Student: The target is an OB domain-containing protein with this sequence: MKIREIKRGMSGISVEGKIVEKSETRRVRTRYGLRSVADVTIQDDTGSIKLSLWEEKIDSVSIGDRVKVSDAYVTEFRNELQLNIPRSGNLEITEENILEL

The starting binder is a nanobody: EVQLVESGGGLVQPGGSLRLSCAASGRTFDIFRMAWYRQAPGKGRELVAGIRLRGGAHYADSVKGRFTISRDNAKNTLYLQMNSLRPEDTAVYYCAASSSRSISLGWYSEELYDYWGQGTLVTVSS

Co-folded model of the target and the binder:
Amino acid sequence: MKIREIKRGMSGISVEGKIVEKSETRRVRTRYGLRSVADVTIQDDTGSIKLSLWEEKIDSVSIGDRVKVSDAYVTEFRNELQLNIPRSGNLEITEENILEL
Amino acid sequence: EVQLVESGGGLVQPGGSLRLSCAASGRTFDIFRMAWYRQAPGKGRELVAGIRLRGGAHYADSVKGRFTISRDNAKNTLYLQMNSLRPEDTAVYYCAASSSRSISLGWYSEELYDYWGQGTLVTVSS
């Protein structure tokens, strides 16, 4: 589906886009202990959305990669929609790119 | 089909250095991720480091700052530069590769890797 079609509360969705931004990694306390997280912004021809990446997945993507997320769910924080990948979900790199920063 | 052959293992004193190589042959353009794993006697196999074809590297905490993974795509060769070696680094070192573009399986999941080499022994002893 296209990014502009994403609405609050959606789940089980598939989204494809190019990583255009990647945040610094931060450590957060979760019910599973201290975990690393970073956000990427993925973009298609209709818009942009944040995608949260956890632990070793953070080091598995780079700015410029085109990715497809499957079985994602949508949350909202401070009026901003965000994609999340549950354990049943998948993240695939459909095009690899080496971008100069 | 990909074949992986490690070399460069041997006996080294603590504090020493070794450089491991892994030559890949066959359908190597399909490889997306490569890694070094190691197995000490009586222990399970553990990740040492991983690298994407065109991406960054990931290191296990036990080797950060001492080991460097790299690859030469023109030669289809993966390297592991091991510095400041310790007795606990003694193990058989394995080269591993995956053609999967999915990252749902992480670097630490042996199931990610479709191809494994035979291993090369590194012994760190005075």
């Amino acid at each position: 589906m296209k990014i502009r079609e994403i609405k609050r509360g959606m789940s089980g969705i598939s989204v494809e886009g190019k990583i255009v931004e990647k945040s610094e990694t931060r450590r957060v306390r979760t019910r599973y202990g201290l975990r690393s997280v970073a956000d990427v912004t993925i973009q298609d021809d209709t818009g942009s959305i944040k995608l949260s990446l956890w632990e070793e997945k953070i080091d598995s993507v780079s700015i410029g990669d085109r990715v497809k997320v499957s079985d994602a769910y949508v949350t909202e924080f401070r009026n901003e929609l965000q994609l999340n990948i549950p354990r049943s979900g998948n993240l695939e790199i459909t095009e690899e790119n080496i971008l100069e920063l | 089909e990909v074949q992986l052959v490690e070399s460069g293992g041997g006996l080294v004193q603590p504090g020493g250095s070794l450089r491991l190589s892994c030559a890949a042959s066959g359908r190597t353009f399909d490889i997306f991720r490569m890694a070094w794993y190691r197995q000490a006697p009586g222990k399970g196999r553990e990740l040492v480091a991983g690298i994407r074809l065109r991406g960054g590297a990931h290191y296990a905490d036990s080797v950060k700052g001492r080991f460097t993974i790299s690859r030469d795509n023109a030669k289809n060769t993966l390297y592991l530069q091991m510095n400041s070696l310790r007795p606990e680094d003694t193990a058989v070192y394995y080269c591993a590769a995956s053609s999967s573009r999915s990252i749902s399986l992480g670097w630490y999941s042996e199931e990610l890797y479709d191809y494994w080499g035979q291993g090369t022994l590194v012994t760190v002893s005075s």

Where do they meet?

Tutor: Every structure and binding effect here is predicted by computation, and none is measured in a laboratory. The site covers target residues around E56 to D65 and I85 to L99. The binder's CDR3 pairs its backbone with target L91 and I93, its CDR2 faces the acidic D59, D65 and E96, and F32 in its CDR1 rests on target I93 and E96. Numbering is sequential along each chain, not by an antibody scheme.

Student: Each step mutates the best design so far, the template. What happens with I103P?

Tutor: Binder I103, in CDR3, packs against target S60 and L91 and shares a backbone hydrogen bond with L91. The mutant ranks worse and has no reliable pose. Proline lacks a backbone NH and restricts the chain, which probably disturbs that pairing.

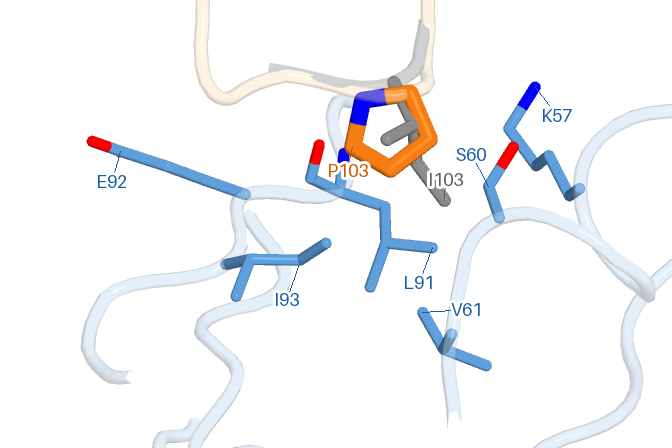
I103P near target S60, L91 and I93, with the old side chain gray, the new one orange and target residues blue. Dashes in these pictures mark polar contacts in a single prediction; the description keeps to bonds found in a majority of the models.

Student: What about R33N+S102T?

Tutor: Binder R33, in CDR1, only grazes target S60, while S102, in CDR3, hydrogen-bonds to target N90. Predicted affinity is lower. The binder cannot be placed with confidence, and this step does not separate the mutations.

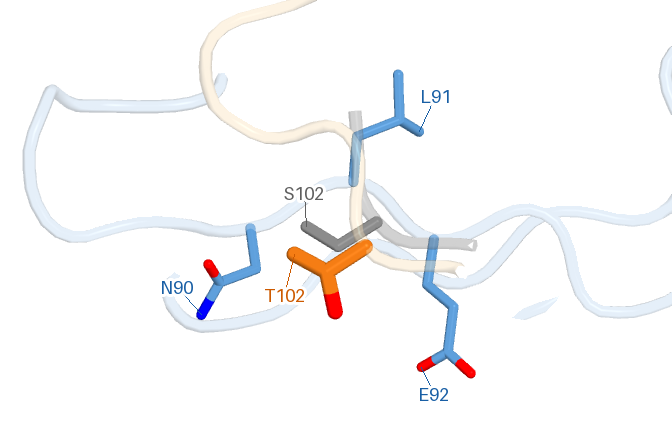
S102T beside target N90, L91 and E92.

Student: And I103W?

Tutor: This again replaces the isoleucine lying against target S60 and L91, and it is expected to hurt. No dependable pose emerges, but tryptophan may be too bulky beside the paired backbones.

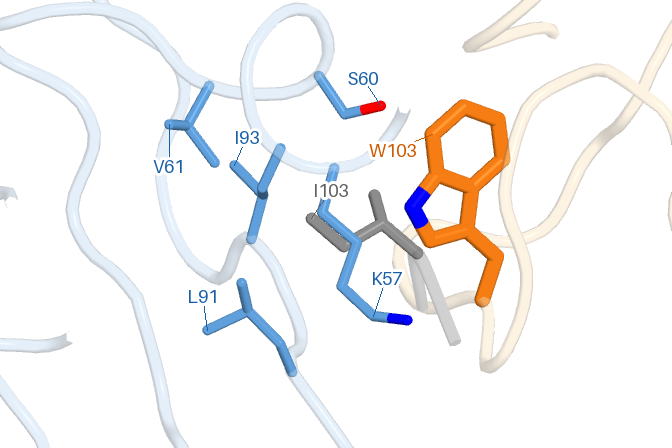
I103W laid onto the earlier design's pose, near target S60, L91 and I93.

Student: How does R52L+Y108N fare?

Tutor: Binder R52, in CDR2, forms salt bridges with target D65 and E96, hydrogen-bonds to the S60 backbone and touches S60 and I93. Binder Y108, in CDR3, leans on target E56. The pair ranks worse, with an uncertain pose. Leucine cannot form salt bridges, a plausible cost, though losing the tyrosine may also matter.

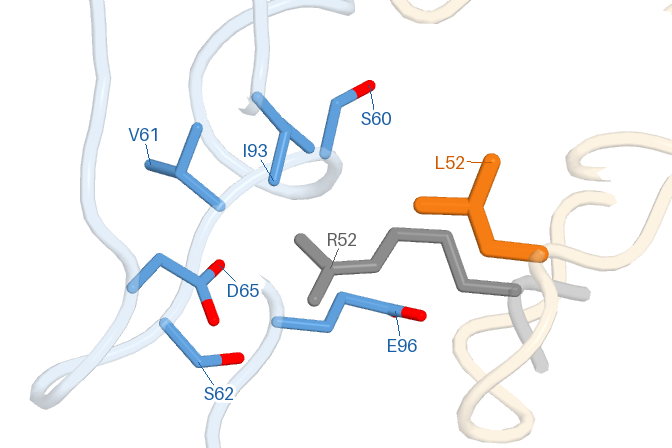
R52L among target S60, D65, I93 and E96.

Student: What does R52H+S102T do?

Tutor: It changes the same arginine, along with the serine bonded to target N90. This design is predicted to bind more weakly, and its placement is unresolved. Histidine is shorter and mostly neutral, so it may serve the acidic patch poorly, but the threonine could also be responsible.

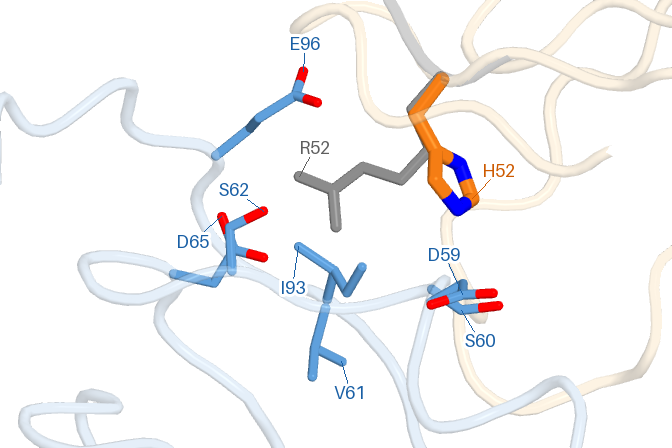
R52H laid onto the earlier design's pose, near target S60, D65 and E96.

Student: What about S104W?

Tutor: Binder S104, in CDR3, sits against target N90 and hydrogen-bonds to it and to the G89 backbone. The mutant ranks better and becomes the template. W104 packs against target K57 and I85, and its backbone bonds to K57, while binder I103 gains contact with target I93. The broad ring probably buries enough surface to offset the lost serine bonds.

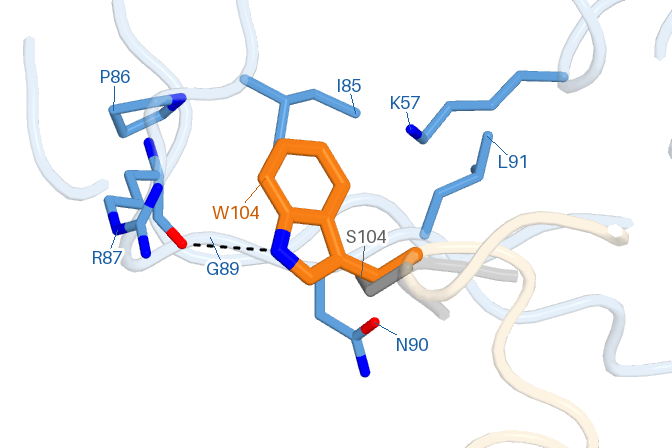
S104W with target K57, I85, G89 and N90.

Student: And S102T alone, on this template?

Tutor: The serine still hydrogen-bonds to target N90. With threonine, predicted affinity is lower and there is no trustworthy pose. The hydroxyl survives, so the added methyl branch may be what fits badly. It could have contributed in the earlier pairs too.

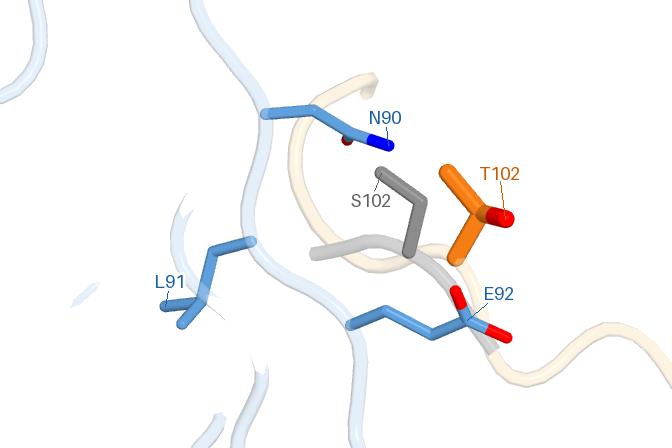
S102T near target N90, L91 and E92.

Student: What comes of R52L+R54Y?

Tutor: Binder R52 bridges to target D65 and E96 and here bonds to S62 as well as S60. Its CDR2 neighbor R54 lies against target E96 and bonds to it through the backbone. The combination is expected to hurt. There is no clear pose to interpret, but removing positive charges beside acidic residues is a likely cause.

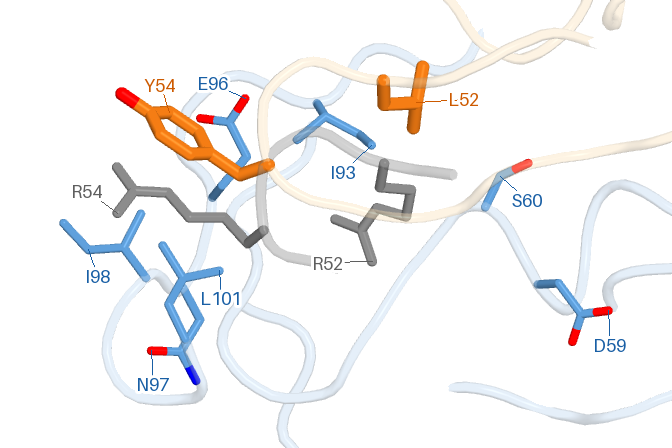
R52L+R54Y near target S60, I93, E96 and N97.

Student: How about D30G+W104S?

Tutor: Binder D30, in CDR1, has no lasting contact with the target, and W104 covers target K57 and I85. The result ranks worse. G30 also stays out of contact. S104 keeps the backbone bond to target K57 and bonds to N90 and the L91 backbone, but the ring's packing is gone. That probably matters, given the earlier serine and tryptophan comparison, although glycine may contribute.

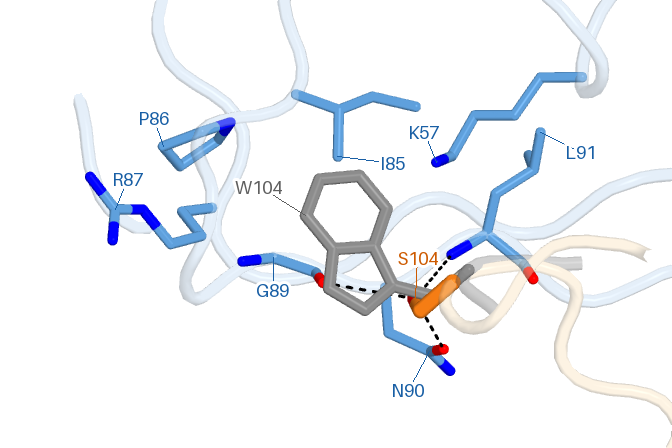
W104S with target K57, I85, N90 and L91.

Student: And R52Y+I103Y?

Tutor: Binder R52 holds the salt bridges to target D65 and E96, and I103 nestles among target K57, S60, L91 and I93. Predicted affinity is far lower, and no pose is convincing. Lost charge pairing and crowding at binder position 103 may add up.

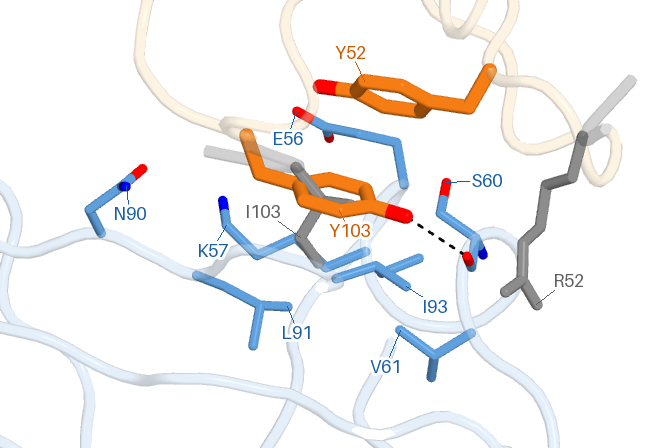
R52Y+I103Y near target K57, S60, L91 and I93.

Student: What happens with I103L+W104N?

Tutor: These replace that same isoleucine and the tryptophan on target K57 and I85. The design is predicted to bind more tightly, so both mutations enter the template. L103 keeps the backbone pairing and the packing with target S60, L91 and I93. N104 rests on target N90 and hydrogen-bonds to it and to the G89 and L91 backbones. An amide seems well suited to these polar groups, though neither mutation is isolated. Meanwhile, binder H58, W107 and Y108 lose contacts with target D59, S60 and E56, respectively.

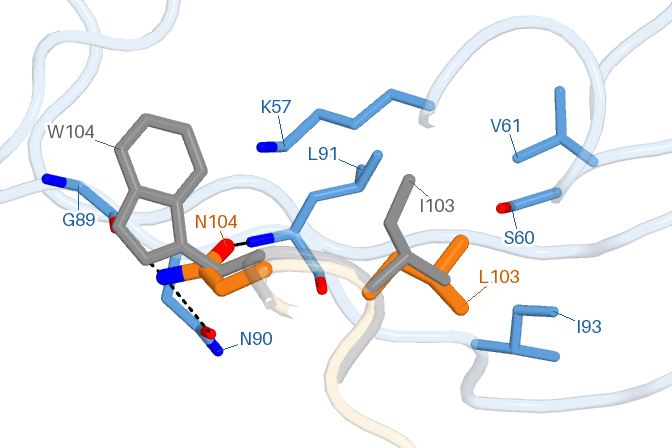
I103L+W104N with target S60, G89, N90, L91 and I93.

Student: What does N104V do?

Tutor: It removes the amide bonded to target G89, N90 and L91, and the mutant ranks worse. Valine still touches N90, but its side chain cannot hydrogen-bond. Binder H58, L103 and W107 gain bonds to target D59, K57 and S60, apparently too little compensation. Valine may offer neither asparagine's polar contacts nor tryptophan's reach.

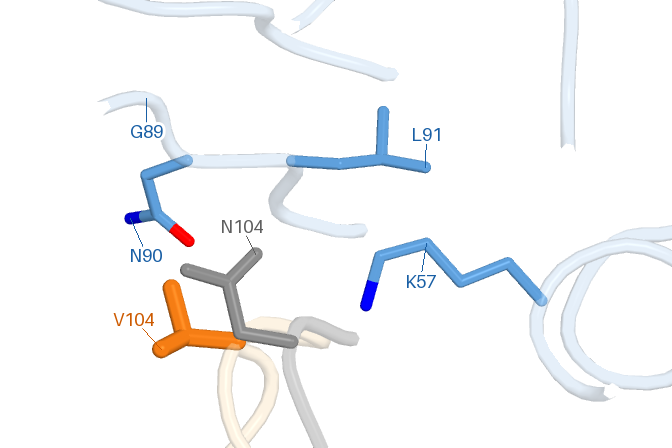
N104V beside target G89, N90 and L91.

Student: How does G56L+S102N fare?

Tutor: Binder G56, in CDR2, makes no consistent contact, and S102 bonds to target N90. Predicted affinity is higher, and this becomes the template. L56 packs against target V61 and S62, and N102 retains the N90 bond, although binder R52 loses its contact with target I93. The added leucine surface is a plausible gain, but asparagine may share the credit.

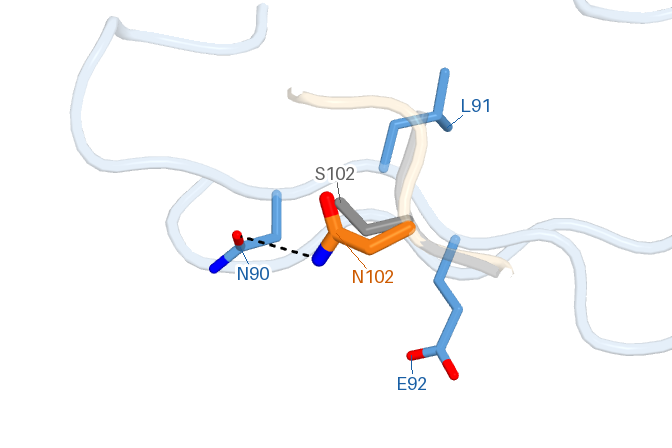
S102N beside target N90, L91 and E92.

Student: What about R54N+L103V?

Tutor: Binder R54 contacts target E96, and L103 lies against target S60, L91 and I93. The pair ranks better and is carried forward. N54 keeps the E96 contacts, touches target L99 and bonds to the N97 backbone, while V103 preserves the leucine's contacts. Binder R52 regains target I93, and binder H58 engages target E56 and D59. In exchange, binder L56 leaves target S62, and binder N104 loses its bonds to target N90 and L91. The shorter side chains may let the loops settle more comfortably, though their separate effects are unknown.

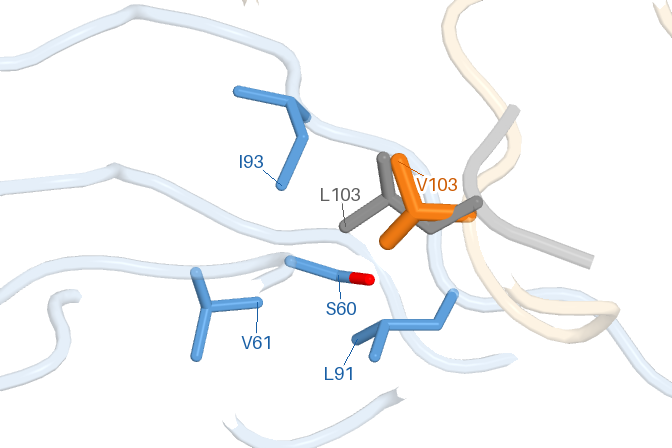
L103V among target S60, V61, L91 and I93.

Student: And L56P+Y108R?

Tutor: Binder L56 now lies along target D59, S60 and V61, and Y108 is back against target E56. The variant is predicted to bind more weakly. P56 touches target S62 instead, and R108 finds no stable partner. Binder H58 loses target E56 and D59, and binder N54 loses target N97, while new bonds form to target E96 and L91. Reduced packing, from either mutation, probably outweighs those gains.

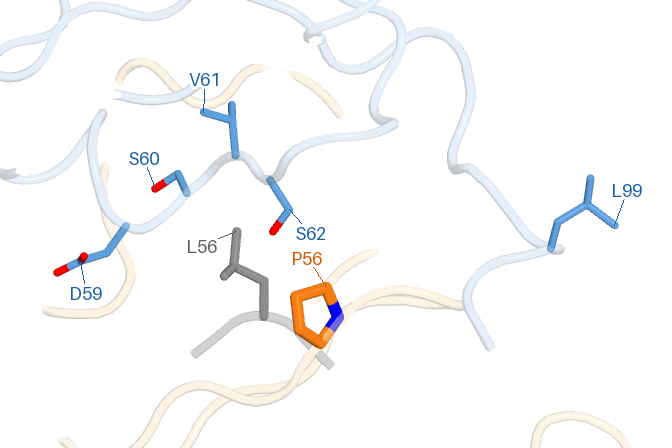
L56P near target D59, S60, V61 and S62.

Student: What happens with R101E+N102G?

Tutor: Binder R101, in CDR3, hydrogen-bonds to the target I93 backbone through both its backbone and its side chain. Binder N102 bonds to target N90 and the L91 backbone. This design ranks far worse. E101 only brushes target I93, and G102 scarcely reaches target E92 and I93. CDR2 also shifts, with binder N54 trading target E96 for S62 and L101. A negative charge near target E92 and a flexible glycine may together loosen the backbone pairing.

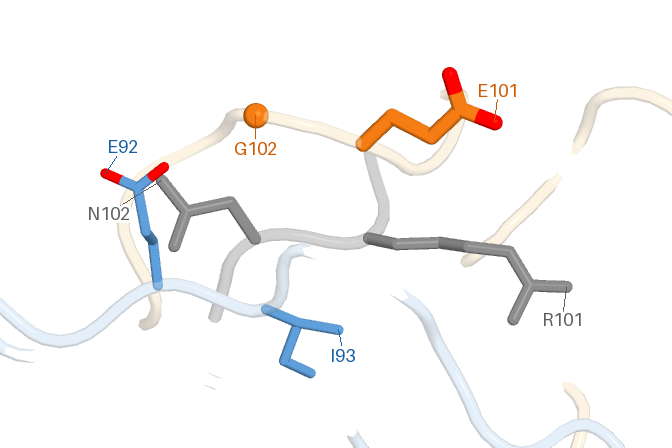
R101E+N102G near target E92 and I93, with the old binder laid onto the new pose.

Student: Which design is best overall?

Tutor: The template carrying R54N+G56L+S102N+I103V+S104N ranks far better than the start, with moderate confidence in its predicted interface. Its sequence is: EVQLVESGGGLVQPGGSLRLSCAASGRTFDIFRMAWYRQAPGKGRELVAGIRLNGLAHYADSVKGRFTISRDNAKNTLYLQMNSLRPEDTAVYYCAASSSRNVNLGWYSEELYDYWGQGTLVTVSS

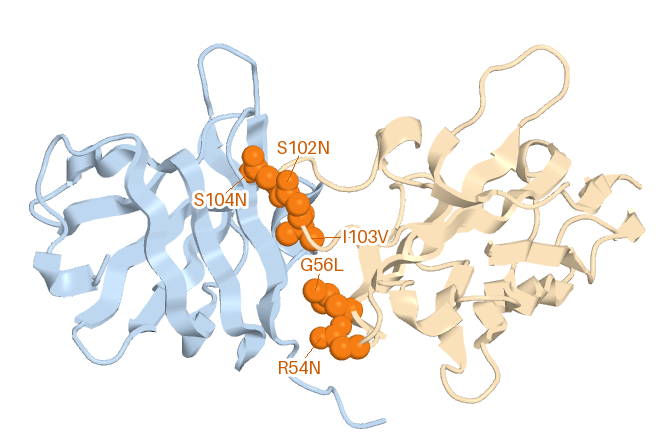
The final complex, with the target pale blue, the binder pale orange and side chains that differ from the start as orange spheres.

Student: So what does this target want from a binder?

Tutor: The predictions favor a CDR3 whose positions 101 and 103 pair with the backbone of target I93 and L91. They favor arginine at 101, a small unbranched or amide polar residue such as serine or asparagine at 102, and a modest aliphatic side chain at 103. At 104, asparagine's hydrogen bonds or tryptophan's broad packing can serve.

In CDR2, they favor keeping R52 against target D65 and E96, with asparagine at 54 and leucine at 56 extending the contact. Binder F32, H58, W107 and Y108 supply aromatic packing around this core.

They argue against proline or tryptophan at 103, threonine at 102 and valine at 104. Replacing R52, or introducing L56P+Y108R or R101E+N102G, is also expected to hurt. Those warnings, like the preferences at 54 and 56, rest on paired mutations, so each residue's share remains uncertain.